Reshaping a minibinder for glutaredoxin arsenate reductase

The target is glutaredoxin arsenate reductase, an enzyme that reduces arsenate to arsenite. The binder is a 65-residue miniprotein.

Target sequence: MNTLKPRILILCTGNSCRSHLAEGILRDVAGDILDVSSAGSKPAGYVHPMAIEVMREIGIDVSGHRSKHLNEFLDGSVETVITVCGHADQACPVFPGRVNRHHWPFQDPAHASGTDEEVRAVFRRVRDEIRRVFTAYAEGRRDALKSVQSQTGSES

Starting binder: QKKRFYFFVTKKIGDNYRVIFIEQNYYYDDDDDDYYYTYDVYRKIVSKEELEELEDNGNVIIIRQ

Predicted complex (target, then binder):
Amino acid sequence: MNTLKPRILILCTGNSCRSHLAEGILRDVAGDILDVSSAGSKPAGYVHPMAIEVMREIGIDVSGHRSKHLNEFLDGSVETVITVCGHADQACPVFPGRVNRHHWPFQDPAHASGTDEEVRAVFRRVRDEIRRVFTAYAEGRRDALKSVQSQTGSES
Amino acid sequence: QKKRFYFFVTKKIGDNYRVIFIEQNYYYDDDDDDYYYTYDVYRKIVSKEELEELEDNGNVIIIRQ
């Protein structure tokens, strides 16, 4: 219910894997200051089971996440769009309003082949890289908020 | 291999600034006809002059809110 939090929309074509890893991580570390969602241009309709599994390993439950179309977010409420797969930037429509955009693609773990353990290892590597980037992003957003909140005092 | 930098100014420390960098490394793979990306994240204390140079650099993207 906190409408004062900036809305961050994380995009990937299918909205089934990388975007849910990023959404889960960013909400976990910064959900108190950011309104985090994810979406896709061609949503798969599900969250990849291995994505749910590897997130649970780090204590983050994404089993309730939904694969959704980005059209749900064209109402002007999005402050920042972050694309996380290589083709999502090209498929990203113009969002209404002034919207910050970042393009941070990651490897697609859903293309991994092999045993379950080999596939899980790829998902873990991608999860961990996403975690490093989005934790840094969260740190930057939190510190910028503190800087704005401490900007008081005399004006000329 | 090419690089792109994203950074935040997180706080002022005396006359200097603490910044967080997300360094995006990328290259085009001719065999796959696609781009590949890796990331390094680091923190740095920079002077006002260094900050102004970063703001003027075309390979540096400022994440401001």

The site combines a target strand and loop, running from Asn100 to Phe106, with a helix running from Glu129 to Ser147. All structures and binding outcomes here come from prediction rather than measurement.

Each variant is built on the baseline, the best design so far, and compared with it. Substitutions are always in the binder, and every residue numbered above 65 belongs to the target.

Problem. In which direction do p.Val9Gly and p.Arg64Lys push predicted binding?

Solution. Upward, and both enter the baseline. In strand 1, Val9 has no steady contact, while Gly9 grazes Gly140. In the terminal loop, Arg64 brushes Asn100, while Lys64 lies near the like-charged Arg98. Neither explains the gain, but nearby shifts may: Phe8 trades Gly140 for Trp104 and Ala136, and Lys11 replaces Thr10 against Asp143, although Ile22 loosens from Trp104.

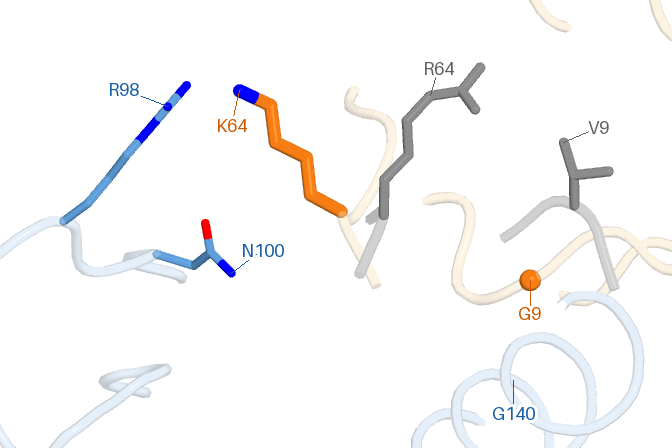
Substitutions p.Arg64Lys and p.Val9Gly with Arg98, Asn100 and Gly140, showing old side chains in gray, new ones in orange and target residues in blue. These views use one predicted model apiece and draw its polar contacts as dashes; a bond that most other predictions lack is treated as absent in the text.

Problem. If you tried p.Ile20Glu, p.Ile22Ser, p.Tyr39Glu and p.Arg43Gln, what predicted outcome would you anticipate?

Solution. A large decline, with no reliable docking. In the baseline's strand 2, Ile20 rests on Ala136 and Glu139, and Ile22 grazes Trp104 and Val133. In strand 3, Arg43 forms a salt bridge with Glu139. Tyr39 lies against Trp104, Phe106, Glu129 and Val133, hydrogen-bonding to Pro105's backbone and, through its own backbone, to Glu129. The variant probably strips away too much nonpolar surface while bringing acids toward acids.

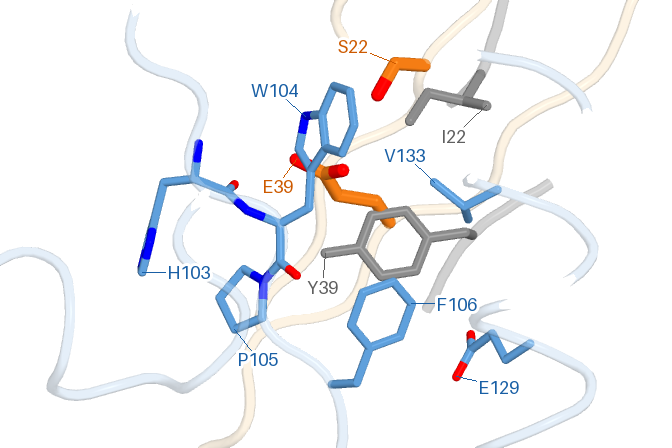
Substitutions p.Tyr39Glu and p.Ile22Ser, laid onto the earlier pose, with Trp104, Pro105, Phe106, Glu129 and Val133.

Problem. How do p.Ile22Val, p.Asp34Ser, p.Arg43His and p.Ile63Gln affect predicted recognition of the target?

Solution. Recognition suffers badly. The shorter Val22 loses steady contact, and His43 offers Glu139 a hydrogen bond in place of a salt bridge. Loop residue 63 moves from His102 to Tyr137, and Gln24 loses its hydrogen bond to His103's backbone. Ser34, in strand 3, newly meets His87, apparently too little compensation for weaker packing and charge pairing.

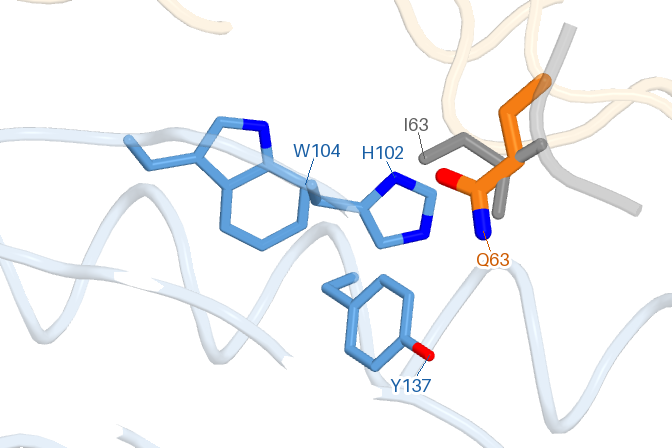
Substitution p.Ile63Gln with His102, Trp104 and Tyr137.

Problem. Which way do p.Ile20Lys and p.Val41Tyr move predicted binding?

Solution. Sharply downward. Lys20 forms salt bridges with Glu139 and Asp143. In strand 3, Val41 touches Arg132, whereas Tyr41 meets Ala136 and hydrogen-bonds to Glu139. These look attractive, but the binder shifts, Arg18 loses Glu139 and Lys11 loses Asp143. The newcomers may simply displace existing partners.

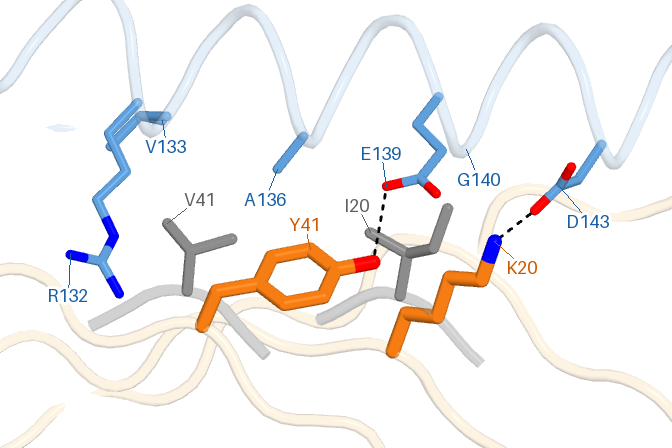
Substitutions p.Ile20Lys and p.Val41Tyr with Arg132, Val133, Ala136, Glu139, Gly140 and Asp143.

Problem. What would you expect the prediction to show for p.Arg18His and p.Arg43Glu?

Solution. A steep decline. Arg18, in strand 2, bridges to Glu139 and Asp143, but the shorter, mostly neutral His18 holds neither. Glu43 puts a negative charge beside Glu139. Attraction to this acidic patch likely gives way to repulsion.

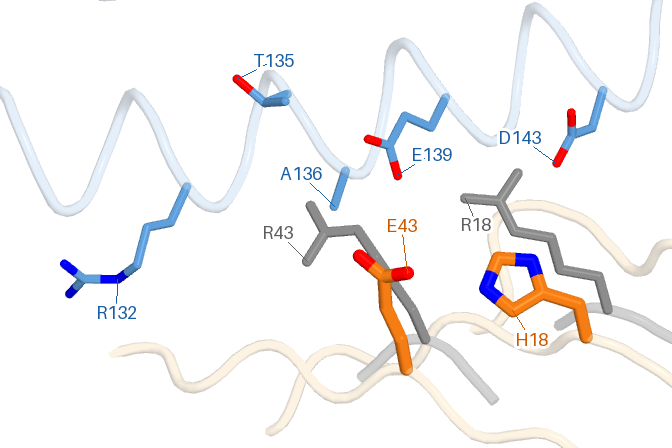
Substitutions p.Arg43Glu and p.Arg18His with Arg132, Ala136, Glu139 and Asp143.

Problem. What do p.Phe8Leu, p.Arg18Lys, p.Ile22Lys and p.Ile63Leu do to modelled recognition?

Solution. It suffers greatly. Lys18 keeps the salt bridges and Leu63 still meets His102. In strand 1, Leu8 keeps Ala136 but gives up Trp104 and Tyr137. Lys22 lies against Trp104, and Gln24's hydrogen bond disappears. A charge on this nonpolar patch is a plausible cost, though it is not tested alone.

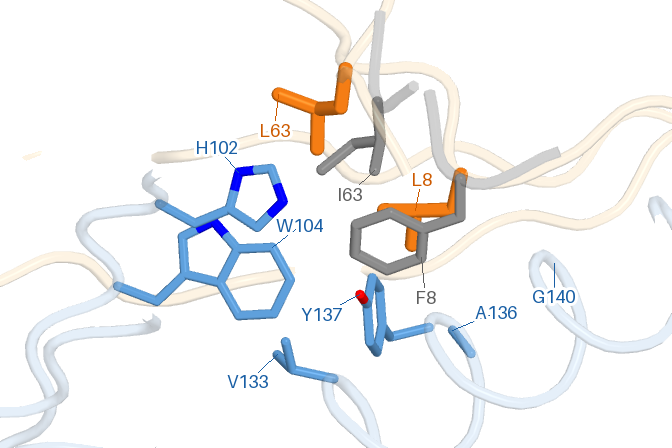
Substitutions p.Phe8Leu and p.Ile63Leu with His102, Trp104, Ala136 and Tyr137.

Problem. In which direction do p.Lys12Pro and p.Ile22Leu push computed binding?

Solution. Upward, and both are carried forward. Position 12, in strand 1, has no steady target contact before or after. Leu22 settles onto Trp104 and Val133, which isoleucine only grazes, perhaps because leucine branches farther from the backbone. Tyr39 also gains Pro105, and Val41 takes over Ala136 from Ile20. Better packing is a reasonable explanation, but proline may contribute.

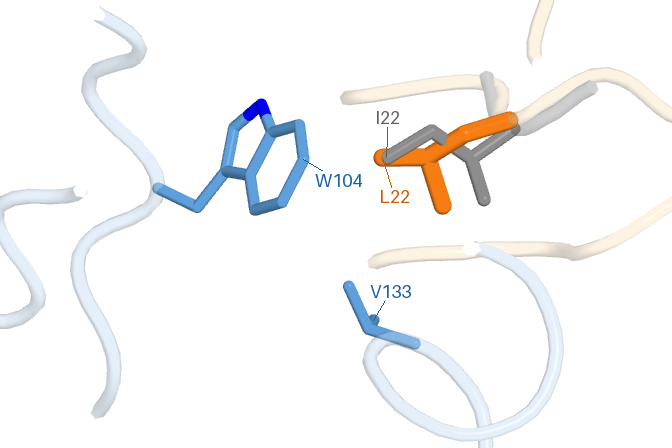
Substitution p.Ile22Leu with Trp104 and Val133.

Problem. If you tried p.Phe8Val and p.Lys11Leu, what predicted result would you anticipate?

Solution. A decline. Val8 keeps phenylalanine's partners, Trp104, Ala136 and Tyr137. In strand 1, Lys11 grazes Asp143, while Leu11 rests on Asp143 and Lys146. No lost contact explains the result, though leucine may suit these charged neighbours poorly.

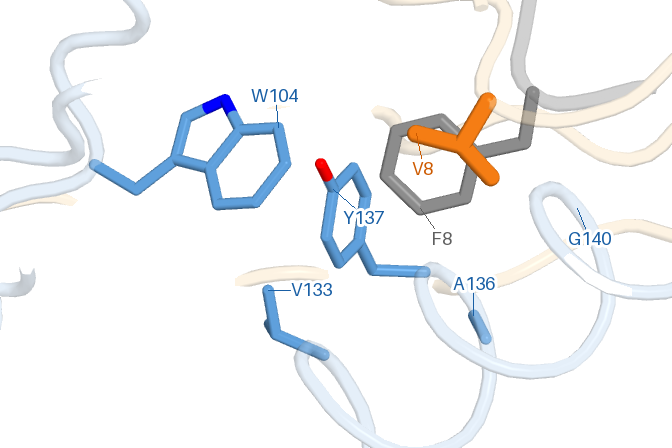
Substitution p.Phe8Val with Trp104, Val133, Ala136, Tyr137 and Gly140.

Problem. How does predicted recognition respond to p.Phe8Val, p.Thr38Ser, p.Ile61Glu and p.Ile63Val?

Solution. It improves, and all four join the baseline. Val8 retains only Ala136, and Ser38, in strand 3, brushes Glu129 as threonine does. The terminal loop changes more. Glu61 hydrogen-bonds to His102, where isoleucine has no steady contact, and Val63 adds Trp104 and Tyr137 to His102. Lys64 gains Glu79 and a backbone hydrogen bond to His102, while Gln65 loses contacts with Arg141 and Ala144. The loop seems better seated, though no single substitution can take the credit.

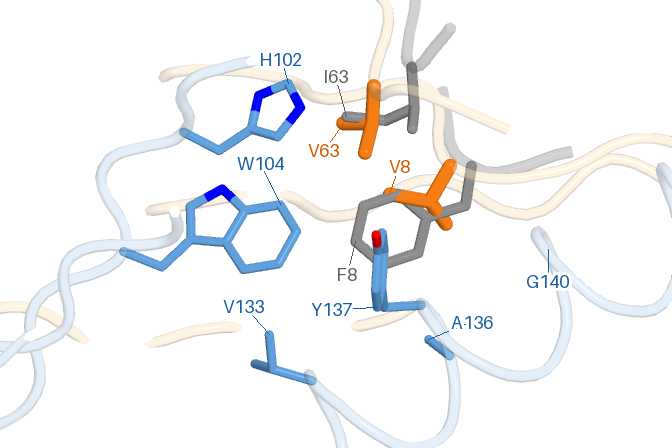
Substitutions p.Phe8Val and p.Ile63Val with His102, Trp104, Ala136 and Tyr137.

Problem. Where do p.Asn16Val, p.Arg18Lys, p.Tyr35Met and p.Arg43Glu take predicted binding?

Solution. Downward. Positions 16 and 35, in strands 2 and 3, stay clear of the target. Lys18 keeps Glu139 but loses Asp143, Glu43 faces the like-charged Glu139, and Lys64's backbone bond goes. Poorer charge matching is the likely cause.

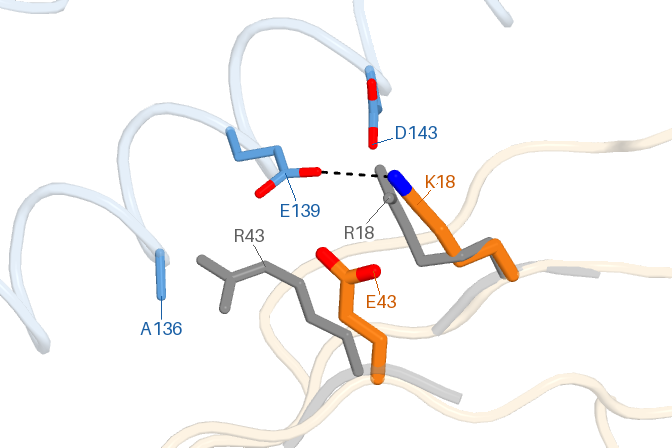
Substitutions p.Arg18Lys and p.Arg43Glu with Ala136, Glu139 and Asp143.

Problem. What computed outcome would you anticipate from p.Lys11Leu and p.Leu54Phe?

Solution. A decline. Position 54, in the binder's helix, has no steady target contact either way. Leu11 adds Lys146 and Ser147 to lysine's contact with Asp143, but removes a positive charge beside that acid. The extra touching may not repay the loss.

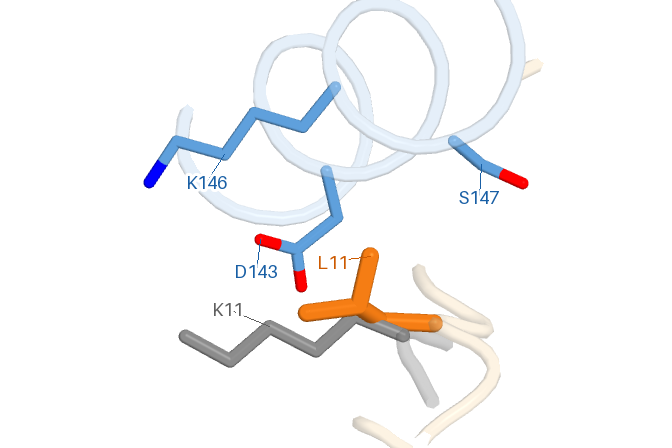
Substitution p.Lys11Leu with Asp143, Lys146 and Ser147.

Problem. What is the effect of p.Ile13Ala, p.Tyr35Ile, p.Arg43Gln and p.Val63Ile on predicted recognition?

Solution. It suffers severely. Position 13, in strand 1, and position 35 remain away from the target. Neutral Gln43 only skims Glu139, and Ile63 loses all of valine's partners. Lys64 leaves Glu79, and Tyr39 loses packing against Pro105 and Glu129. The interface appears to loosen in several places together.

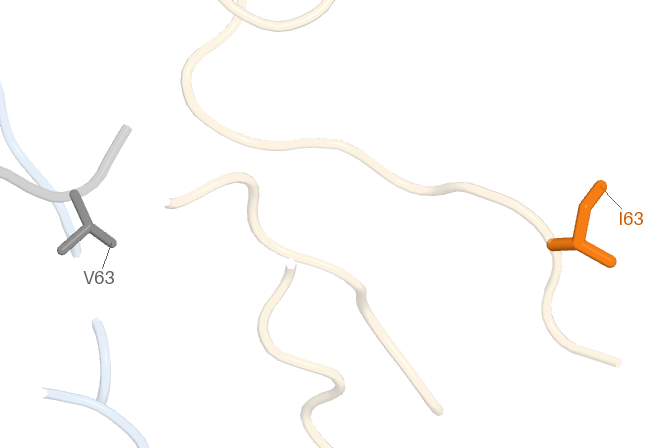
Substitution p.Val63Ile, with the old binder laid onto the new pose and no target residue near enough to draw.

Problem. In which direction do p.Tyr6Arg and p.Tyr37Phe push modelled binding?

Solution. Far downward. Phe37, in strand 3, rests on Pro105 just as tyrosine does. In strand 1, Arg6 loses tyrosine's contact with Trp104, and Lys64 loses Glu79 and its bond to His102. This suggests that a ring suits position 6 better than a flexible, charged chain.

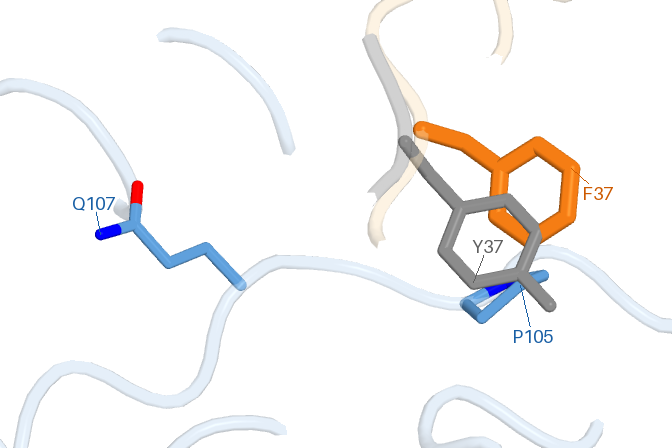
Substitution p.Tyr37Phe with Pro105 and Gln107.

Problem. If you tried p.Tyr6Phe and p.Lys11Leu, what would you expect of predicted binding?

Solution. A decline. Phe6 still meets Trp104 and Leu11 still meets Asp143, while Val8 gains Trp104 and Tyr39 loses packing on Pro105. These contacts explain little. Leu11 accompanies a decline with each partner tried, which casts suspicion on it without excluding a role for Tyr6's hydroxyl.

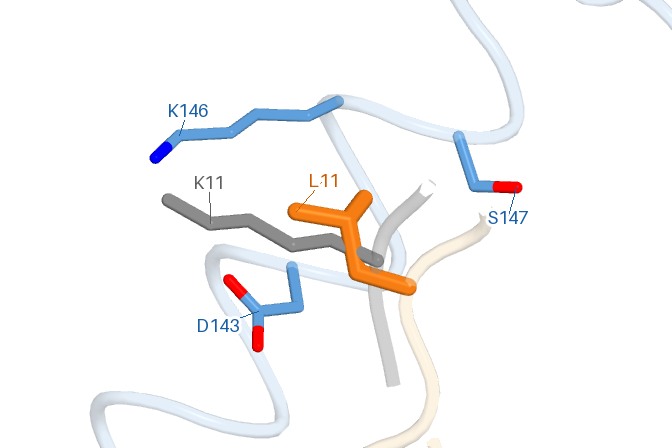
Substitution p.Lys11Leu with Asp143, Lys146 and Ser147.

Problem. How do p.Leu22Lys and p.Tyr37Trp affect computed recognition?

Solution. It suffers greatly, and no dependable pose emerges. A charge replaces the leucine that covers Trp104 and Val133, and a bulkier ring replaces the tyrosine on Pro105. Either could be disruptive.

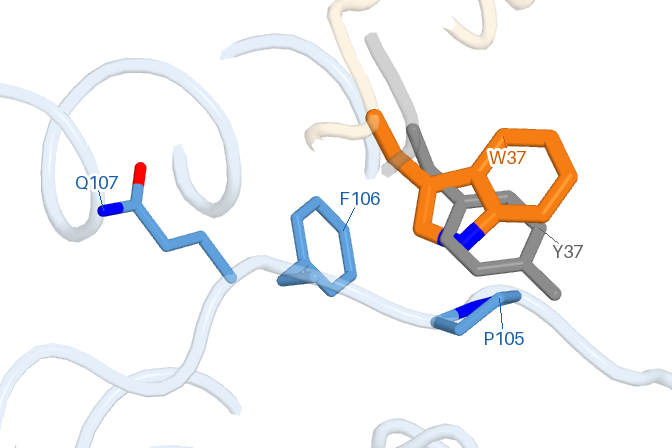
Substitution p.Tyr37Trp with Pro105, Phe106 and Gln107.

Problem. Which way do p.Arg18Glu and p.Lys64Leu move predicted binding?

Solution. Sharply downward. Glu18 loses the salt bridges to Glu139 and Asp143, and Leu64 loses Glu79, Asn100 and the backbone bond to His102. The binder shifts, and Glu61 also releases His102. Removing positive charge near acids on both sides of the site probably unseats it.

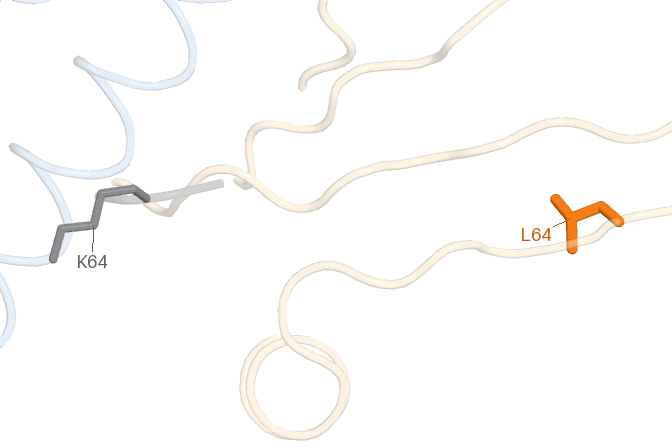
Substitution p.Lys64Leu, with the old binder laid onto the new pose and no target residue near enough to draw.

Problem. What predicted outcome would you anticipate from p.Asp15Glu and p.Leu22Lys?

Solution. A large decline, with the binder's placement uncertain. Asp15 sits in a loop without steady target contact, and glutamate preserves its charge. Lys22 is the likelier cause, since burying its charge against Trp104 and Val133 should be costly.

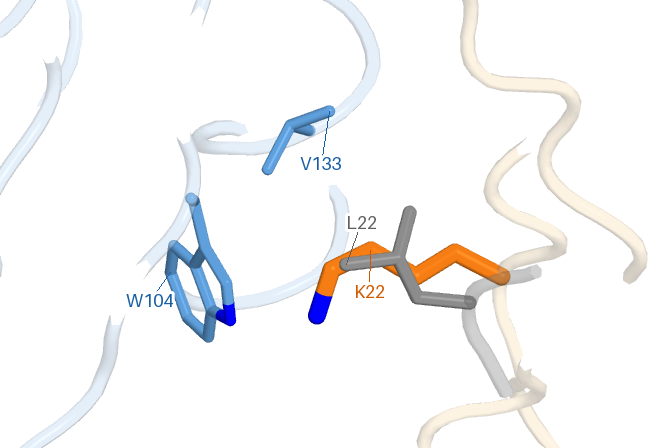
Substitution p.Leu22Lys with Trp104 and Val133.

Problem. What do p.Val63Ile and p.Lys64Arg do to modelled recognition?

Solution. It suffers. Both restore starting residues. Ile63 keeps His102 and Trp104 but loses Tyr137, while Arg64 only brushes Asn100, giving up Glu79 and the backbone bond to His102. The smaller pair seems to fit more closely against the target's strand.

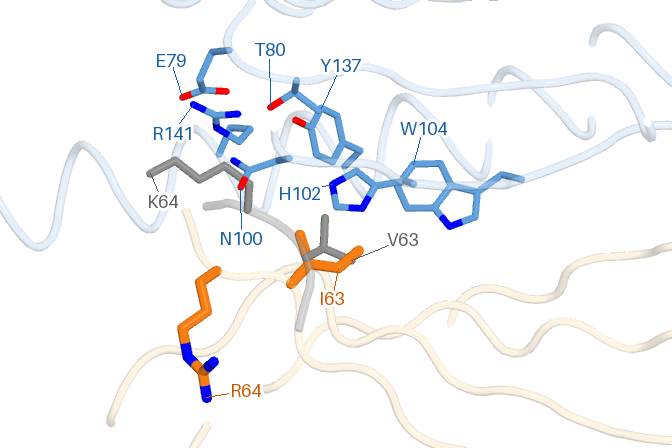
Substitutions p.Lys64Arg and p.Val63Ile with Glu79, Asn100, His102, Trp104 and Tyr137.

Problem. In which direction do p.Ile13Ala and p.Leu22Lys push predicted binding?

Solution. Far downward, with no trustworthy docking. Ile13 has no steady target contact to lose, although it could support the fold. Every variant carrying Lys22 fares much worse, whatever accompanies it, which points to the nonpolar patch at Trp104 and Val133 rejecting a charge.

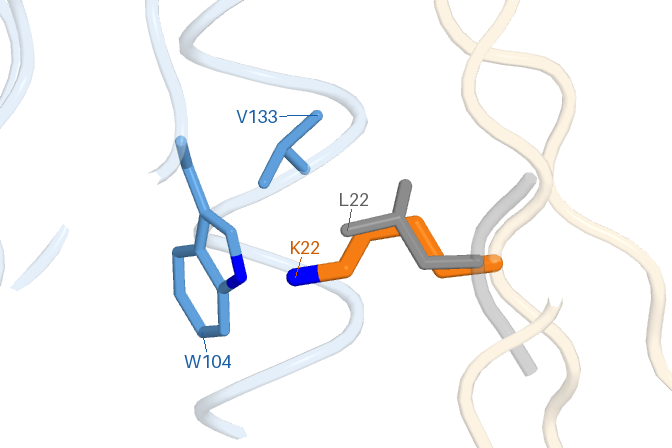
Substitution p.Leu22Lys with Trp104 and Val133.

The best design overall carries p.Phe8Val, p.Val9Gly, p.Lys12Pro, p.Ile22Leu, p.Thr38Ser, p.Ile61Glu, p.Ile63Val and p.Arg64Lys. It is predicted to bind far better than the starting design, with a confidently modelled interface.

Final binder: QKKRFYFVGTKPIGDNYRVIFLEQNYYYDDDDDDYYYSYDVYRKIVSKEELEELEDNGNVEIVKQ

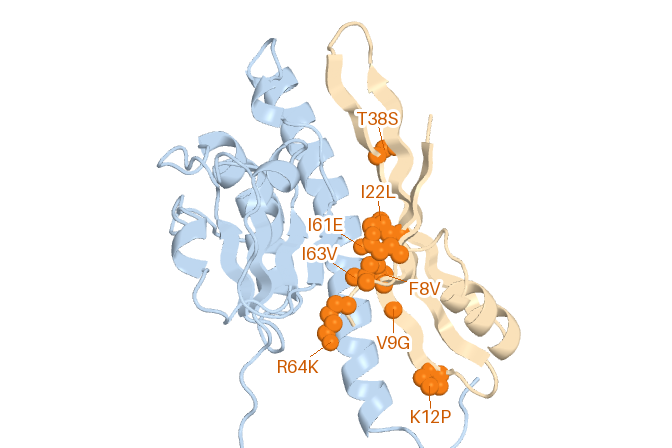
The whole final complex, with the target in pale blue, the binder in pale orange and side chains that differ from the start as orange spheres.

The predictions favor a nonpolar centre around the target's Trp104 and Val133, covered by binder residues Leu22, Tyr6 and Tyr39. Tyr37 lies on Pro105, compact Val8 and Val41 lie on Ala136, and Ile20 rests against Glu139. At the acidic edge, Glu139 and Asp143, they favor positive side chains: Arg18, Arg43 and Lys11. Along the target's strand, they favor Glu61, Val63 and Lys64 around His102, with Gln24 hydrogen-bonding to His103's backbone.

The predictions disfavor lysine at 22, acidic or neutral replacements at 18 and 43, leucine at 11 and arginine at 6. They also disfavor enlarging 63 and 64 together, or pairing Lys20 with Tyr41. Because every variant combines substitutions, these preferences are inferences, firmest where different combinations agree.